# Remodelling a minibinder against an archaeal 6-pyruvoyl tetrahydropterin synthase family protein

The binder covered a surface made mostly of β-strands, bordered by loops and a short stretch of helix, where hydrophobic and aromatic side chains lay among charged ones. This surface belonged to an archaeal protein of the 6-pyruvoyl tetrahydropterin synthase family.

Target sequence: MIGYIRIDGWKAGIKFSAAHIIPEYEKCGRLHGHSYAIHAKVYGNPNEKGIIMDFIHLKNSLKEIAEELDHKILIPEKHKSVKVKKIDDYVELINNGKRYLFPKEDCAFLPVSSTSAESLAHYIADRLACKINEKNITEIEIGLDEGQGQGAWVKRRIEQ

Starting minibinder, 71 residues: MTRKTLILDLDDGRVFRLSPLPNGEASIKLFFPDGRVKFDLIAPSLEDARWVAEALAEMYGANYRVRVEEQ

This is the structural model for those sequences.
């Protein structure tokens, strides 16, 4: 019997704050800071103990992912028009002819083409999938809110 | 013309200092309450520096007041 367990990120404290660039918008091509919450649903058959997945394991996995992004400038390394160059302890970012220098330690370099809520949710889903070893799990959903009241949800199948 | 240094006083005691540079760029320094500098960033203009500082304040969840420091 397929069921699911869920985490509400705001209530469970699975949150991070980050800044990112949205290069596609003229005025929004500048940095923007957001508070994010990670929501999750994990689908599967209950195991012999009647458990789909240990809530502590799920929460800790999500918290680890959130901590990697928390208080970071999110850098989309695969973005086609944002130019990123690592220079000693700094990152040079060029977007629409505008040059920024950030300390490298304040950046999270993500293998993504965009830092949209949808793209970040896919990234988080991939990261969570790598942390799941339970063979009874079949699918996950990740919701990523950018502040209260708006967010993106994505699905990811777990191949066993 | 008068050079303007912008100061963002965060409600957690941290302070951004945004200073125009001779080449038209601007520096952004973030100070902890104890006076230590967290980082020194460069933005392409004072206006862009202000956008960066405001975005970082939002990321920190901090409210701020903006003031101008005269040369």
């Amino acid at each position: 019997m397929i069921g699911y367990i869920r985490i509400d990120g705001w209530k469970a404290g699975i949150k991070f704050s980050a800044a990112h660039i949205i290069p596609e918008y003229e005025k929004c091509g500048r940095l923007h800071g957001h508070s994010y919450a990670i929501h999750a649903k994990v689908y599967g058959n209950p195991n012999e103990k009647g458990i789909i997945m240990d809530f502590i394991h799920l929460k800790n996995s999500l918290k680890e992912i959130a901590e990697e992004l928390d208080h970071k400038i999110l850098i989309p390394e695969k973005h086609k028009s944002v130019k990123v160059k690592k220079i000693d302890d700094y990152v040079e970012l060029i977007n629409n002819g505008k040059r920024y220098l950030f300390p490298k330690e304040d950046c999270a370099f993500l293998p993504v083409s965009s830092t949209s809520a949808e793209s970040l949710a896919h990234y988080i889903a991939d990261r969570l999938a790598c942390k799941i070893n339970e063979k009874n799990i079949t699918e996950i959903e990740i919701g990523l809110d950018e502040g209260q009241g708006q967010g993106a949800w994505v699905k990811r199948r777990i191949e066993q | 013309m008068t050079r303007k240094t912008l100061i963002l006083d965060l409600d957690d005691g941290r302070v951004f200092r945004l200073s125009p540079l001779p080449n038209g760029e601007a520096s952004i320094k973030l100070f902890f309450p104890d006076g230590r500098v967290k980082f020194d960033l460069i933005a392409p203009s004072l206006e862009d520096a202000r956008w960066v500082a405001e975005a970082l304040a939002e990321m920190y969840g901090a409210n701020y007041r903006v003031r101008v420091e005269e040369q």

The binder's fourth strand ran beside the target's Lys98 to Pro103 strand, while its helix reached across target Leu31 toward Ser17 and His71. Every structure here was modelled, and every statement about binding is a prediction from the modelled interface rather than a measurement.

## Pro44Ile + Val52Ile

Binder Pro44, in the loop before the helix, rested on target Lys98 and Tyr100, and Val52, in the helix, met Leu31 and Tyr100. The mutant was predicted to be a poorer binder than the starting design. No reliable complex emerged. Lost loop rigidity or crowding near Tyr100 could have been responsible.

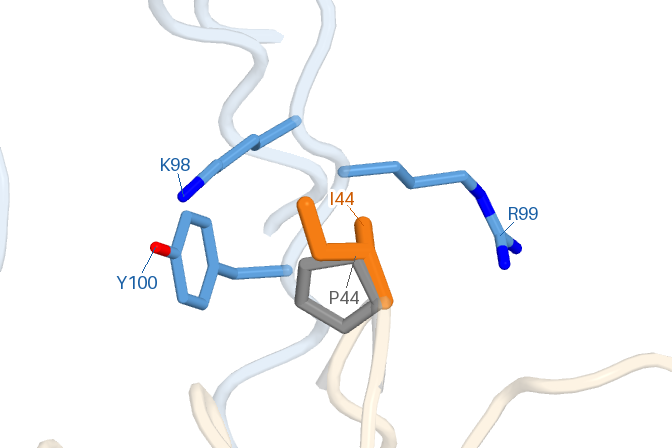
Pro44Ile beside target Lys98, Arg99 and Tyr100, with the old side chain in gray, the new one in orange and target residues in blue. In every panel, a dashed line is a polar contact in that particular model; the text counts only contacts that most of the models share.

## Ile42Trp + Met59Val

Binder Ile42 lay against target Leu101, their backbones hydrogen bonded. Met59, in the helix, contacted target Ser17, Ala18, Ala19 and His71. Compared with the starting design, the mutant lost predicted affinity. Its placement was uncertain, but tryptophan may have been too bulky, and β-branched valine is generally a poor fit for helices.

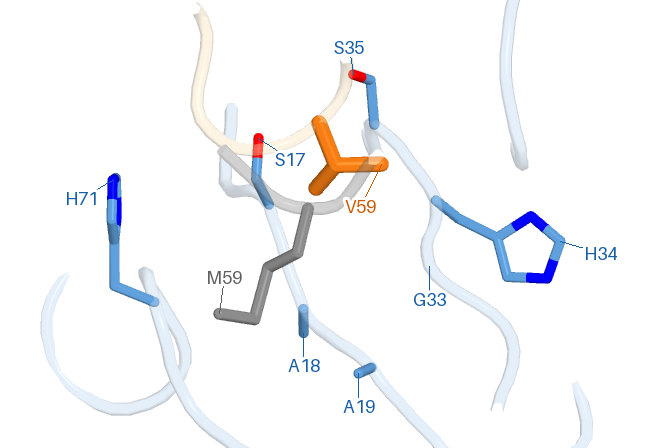
Met59Val near target Ser17, Ala18, Ala19 and His71.

## Phe39Leu + Ala43Glu

On the binder's fourth strand, Phe39 leaned on target Pro103, and Ala43 grazed Arg99 and Tyr100. This pair underperformed the starting design in the prediction and gave no dependable pose. Losing an aromatic ring against proline, or putting a charge beside Tyr100, might explain it.

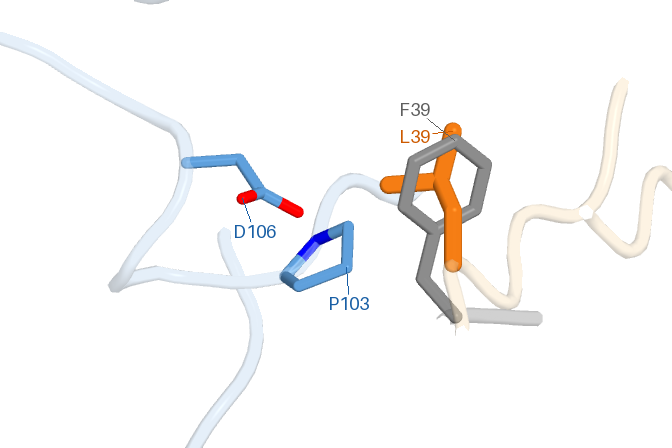
Phe39Leu with target Pro103 and Asp106.

## Met59Ala

This substitution isolated binder Met59, which spanned target Ser17 to Ala19 and His71 and hydrogen bonded to Ser17 through its backbone. The mutant was modelled as a weaker binder, with no clear docking position. Since alanine suits helices and keeps the backbone intact, lost side-chain packing was the likely cost.

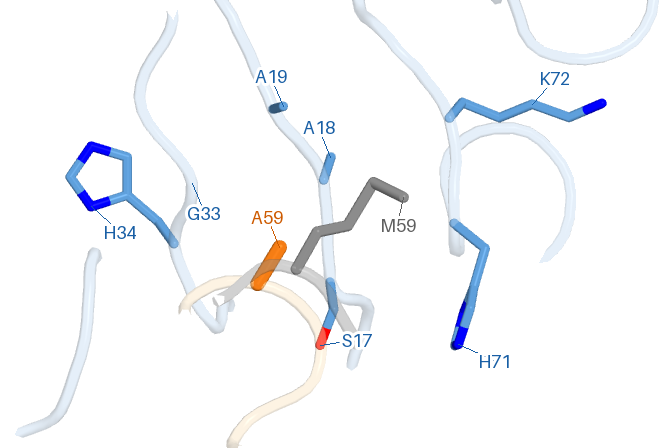
Met59Ala with target Ser17, Ala18, Ala19 and His71.

## Met59Lys

Lysine put a long, charged side chain where binder Met59 had met target Ala18, Ala19 and His71. Relative to the starting design, computed affinity fell. The new contacts could not be established, but length alone apparently did not replace methionine, perhaps because a charge is costly to bury against alanines.

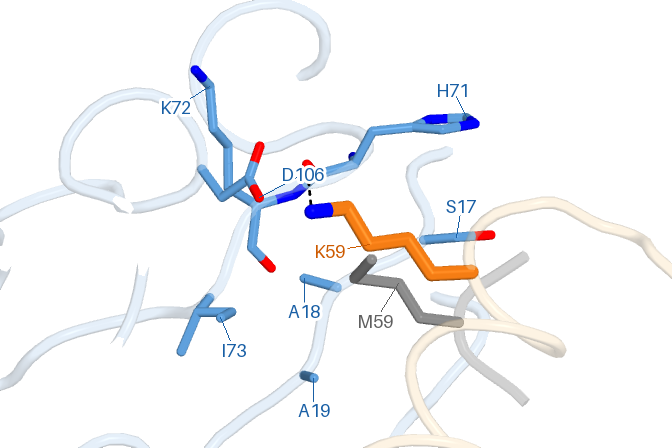
Met59Lys among target Ser17, Ala19, His71 and Lys72.

## Pro44Glu + Glu58Asn

Binder Pro44 sat against target Lys98 and Tyr100, and Glu58, in the helix, against Gly33. Together the substitutions were predicted to fall short of the starting design. No trustworthy pose showed whether the new glutamate reached Lys98. A looser loop, or asparagine's low helix propensity, could have contributed.

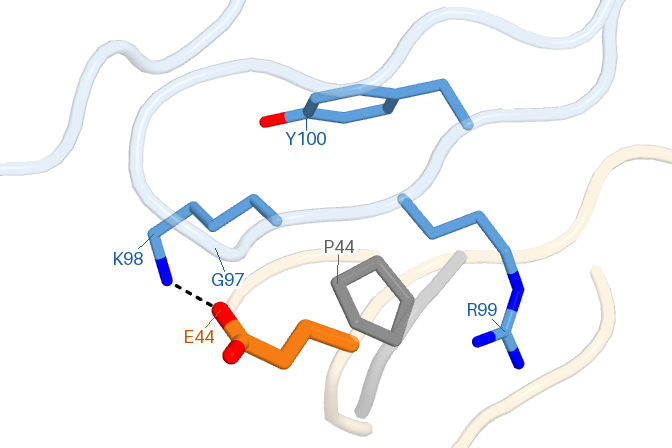
Pro44Glu beside target Gly97 to Tyr100.

## Met59His

Histidine brought a polar ring to the binder position that had covered target Ser17 to Ala19 and His71. The mutant behaved as a compromised binder in the calculation, and its pose was unresolved. Taken with alanine and lysine, this suggested a site that needed length, flexibility and nonpolar character together.

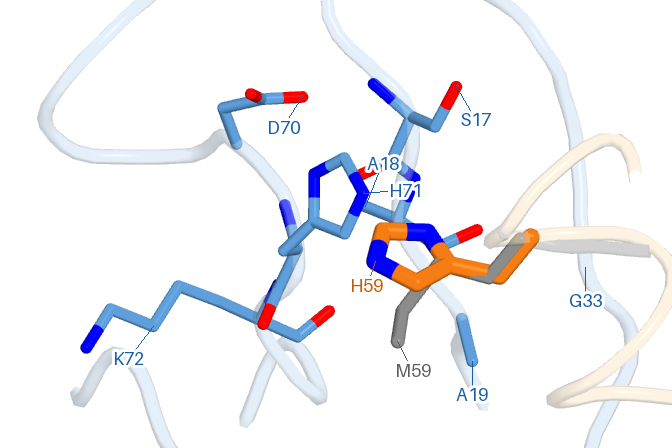
Met59His near target Ser17, Ala19, Asp70 and His71.

## Glu25Tyr

Glu25, on the binder's third strand, formed a salt bridge with target Arg99. Against the starting design, the tyrosine mutant showed a loss of predicted affinity and could not be placed reliably. Tyrosine can stack on arginine, but here the negative charge probably mattered more.

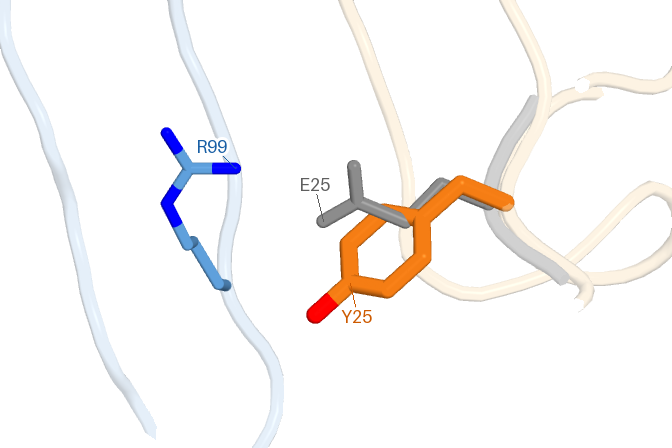
Glu25Tyr with target Arg99.

## Leu56Ala + Glu58Ala

Two side chains of the binder's helix were shortened: Leu56, which touched target Ile73, and Glu58, which touched Gly33. The pair ranked below the starting design in predicted binding. The model settled on no convincing complex. Lost packing seemed likely, though neither position could be singled out.

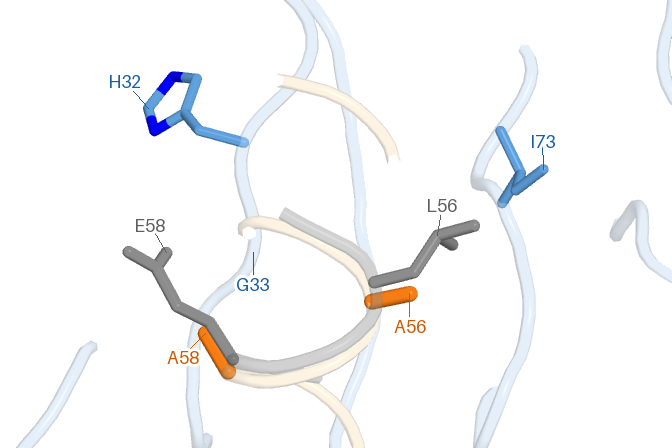
Leu56Ala + Glu58Ala with target His32, Gly33 and Ile73.

## Ala55Lys

Binder Ala55 pointed from the helix onto target Leu31 and His32. The lysine mutant was predicted to bind less well than the starting design. Its contacts remained undefined, but a long, charged side chain may not have fitted where a methyl group already reached the target.

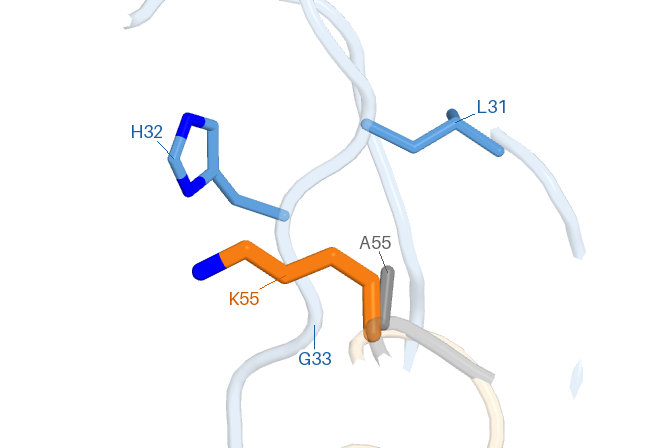
Ala55Lys facing target Leu31, His32 and Gly33.

## Glu25Asp + Ala55Leu

These substitutions shortened binder Glu25, the partner of target Arg99, and enlarged Ala55, next to target Leu31 and His32. Modelled affinity dropped relative to the starting design, and no firm pose was found. Both kept their chemical class, which pointed to geometry: too little reach, too much bulk, or both.

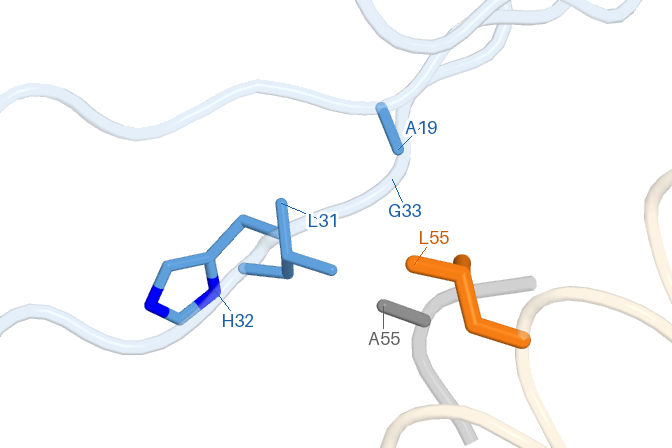
Ala55Leu with target Ala19, Leu31, His32 and Gly33.

## Pro44Trp

Tryptophan replaced the binder's loop proline, which had nestled against target Lys98 and Tyr100. The substitution was predicted to underperform the starting design, still the best design so far. The binding geometry was uncertain. As with isoleucine and glutamate here, losing proline's compact shape and backbone restraint may have hurt.

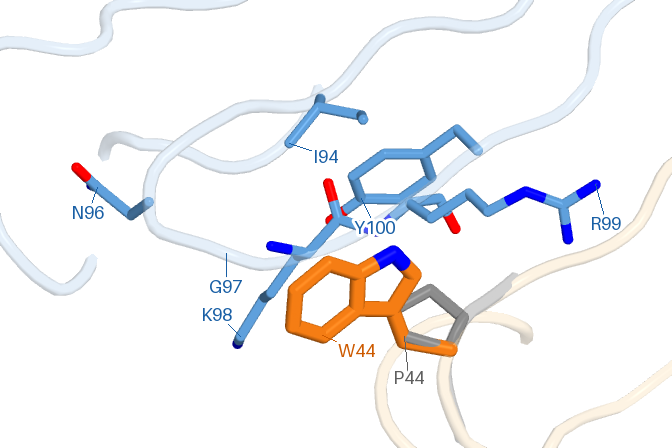
Pro44Trp near target Ile94, Lys98 and Tyr100.

## Lys38His + Asp40Met

On the binder's fourth strand, Lys38 made salt bridges with target Glu105 and Asp106, while Asp40 just brushed Tyr90. The mutant was predicted to be an improved binder, and both substitutions were carried forward.

His38 held no persistent target contact, and Met40 only skimmed Tyr90 and Pro103, so the contacts did not explain the gain. Exposed salt bridges often contribute little, and methionine generally suits a strand better than aspartate, but neither substitution was tested alone.

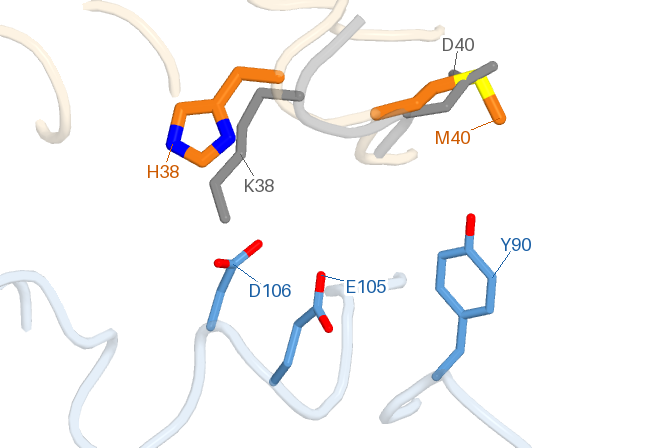
Lys38His + Asp40Met with target Tyr90, Glu105 and Asp106.

## Glu54Lys

This substitution reversed the charge of binder Glu54, a helix residue with no lasting target contact. Compared with the best design so far, the mutant gained predicted affinity, and Lys54 was kept. The lysine made no steady contact either. Any benefit was presumably indirect, through overall charge or interactions within the binder.

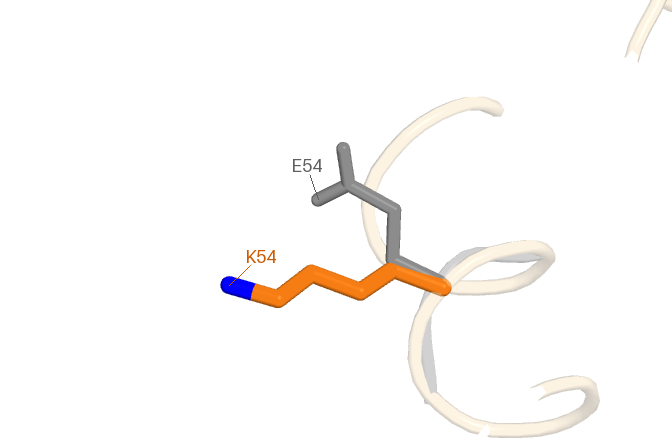
Glu54Lys, with no target residue close enough to be drawn.

## Ala55Ser

Serine added a hydroxyl to binder Ala55, where it met target Leu31 and His32. In the prediction, this fell far below the best design so far, with no credible pose. A hydroxyl may have been costly to bury. Together with the lysine and leucine mutants, it suggested a position needing something both small and nonpolar.

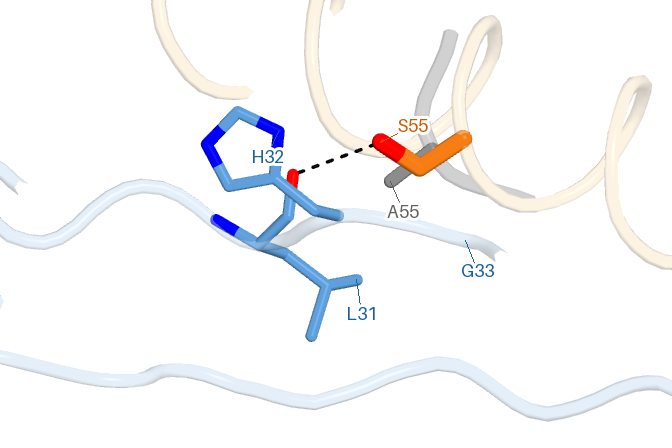
Ala55Ser beside target Leu31, His32 and Gly33.

## Asp48Ile

Asp48, early in the binder's helix, lay against target Lys98 and formed a salt bridge with it. The mutant was modelled as a much weaker binder than the best design so far. Its position on the target was unclear, but isoleucine cannot pair with a charge, which probably accounted for part of the loss.

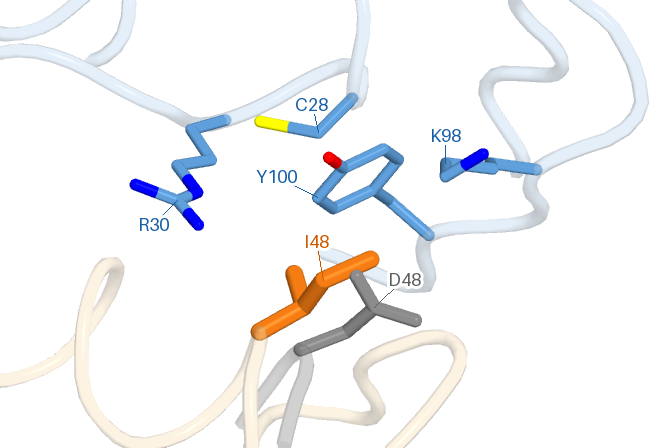
Asp48Ile near target Arg30, Lys98 and Tyr100.

## Leu41Gly

Glycine removed the side chain of binder Leu41, which pressed on target Phe102 and Pro103 from the fourth strand. Relative to the best design so far, predicted affinity rose sharply, and Gly41 was carried forward.

Gly41 made only glancing contact with target Leu101 and Pro103, but binder His38 now hydrogen bonded to Asp106, and Phe39 settled against Tyr90. The leucine may have acted as a spacer, keeping its neighbours from seating against the target.

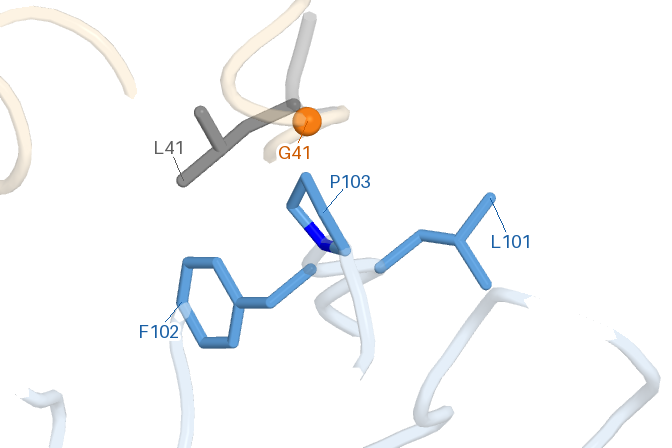
Leu41Gly with target Leu101, Phe102 and Pro103.

## Arg3Lys

Binder Arg3 lay in a loop near the amino terminus and had no regular contact with the target. The substitution roughly matched the best design so far in predicted binding and was not retained. Lys3 likewise stayed out of the interface, consistent with a neutral exchange. Elsewhere, binder Glu47 gained a salt bridge to target Arg30, without evident benefit.

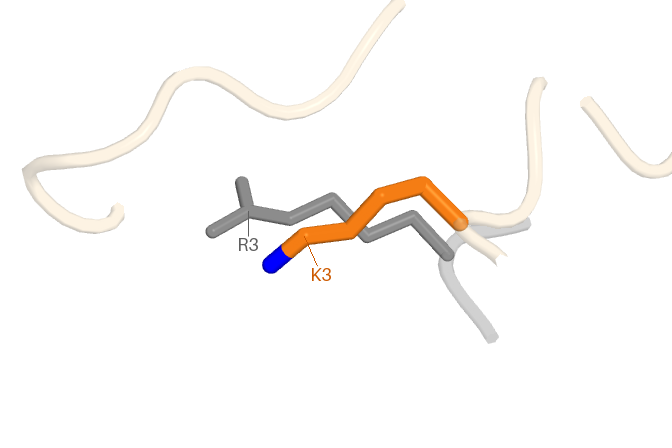
Arg3Lys, with no target residue near enough to be shown.

## Gly41Gln

Glutamine put a side chain on binder Gly41, which had lightly touched target Leu101 and Pro103. The mutant was predicted to bind far less well than the best design so far. Gln41 rested on target Phe102, as leucine had, and the salt bridge from binder Glu47 to target Arg30 appeared here too. Both a polar and a nonpolar side chain had now fared much worse than glycine, suggesting that bulk was the problem.

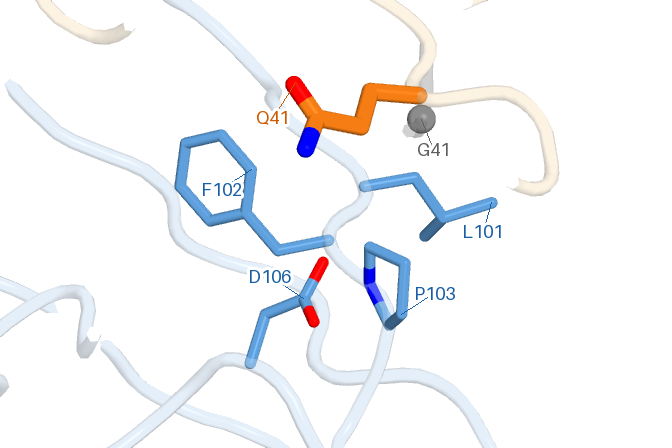
Gly41Gln with target Leu101, Phe102, Pro103 and Asp106.

## Lys38His + Asp40Met + Leu41Gly + Glu54Lys

The best design overall carried these four substitutions. It was predicted to bind far better than the starting design, with a confidently modelled interface.

Final sequence: MTRKTLILDLDDGRVFRLSPLPNGEASIKLFFPDGRVHFMGIAPSLEDARWVAKALAEMYGANYRVRVEEQ

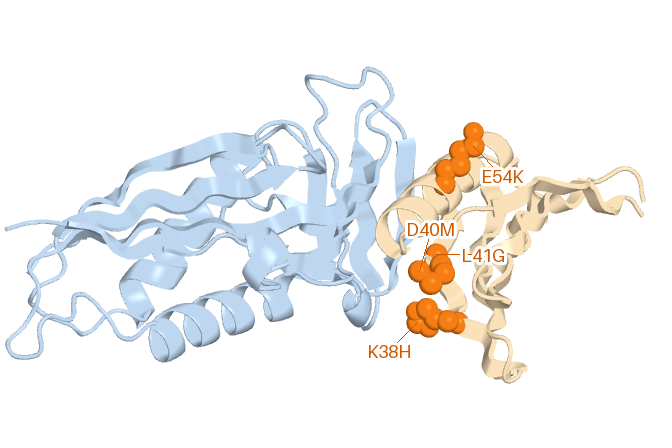
The whole final complex, with the target in pale blue, the binder in pale orange and the side chains that differ from the start as orange spheres.

## What this target wants from a binder

The predictions favored a strand lying close along the target, with binder Ile42 paired through its backbone to target Leu101 and glycine at position 41. In that arrangement, binder His38 reached target Asp106, Phe39 met Tyr90, and Ala43 and Pro44 fitted against Tyr100. Bulk at position 41 was disfavored even though it added local packing, as was every mutant that replaced Pro44.

On the binder's helix, they favored small, nonpolar Ala55 against target Leu31 and His32, and long, flexible Met59 across Ser17 to Ala19 and His71. Polarity or bulk at 55, and short, charged or polar residues at 59, looked best avoided. Binder Val52 covered target Leu31, Tyr100 and Phe102, while Trp51, Glu58 and Tyr60 met target Arg30, Gly33 and His71, respectively, though these contributions were never isolated.

Among the charges, the predictions favored keeping binder Glu25 opposite target Arg99 and Asp48 opposite Lys98, with lysine at 54 helping for reasons the contacts left open. Not every salt bridge counted equally, since those to target Glu105 and Asp106 were lost in a mutant whose predicted binding improved.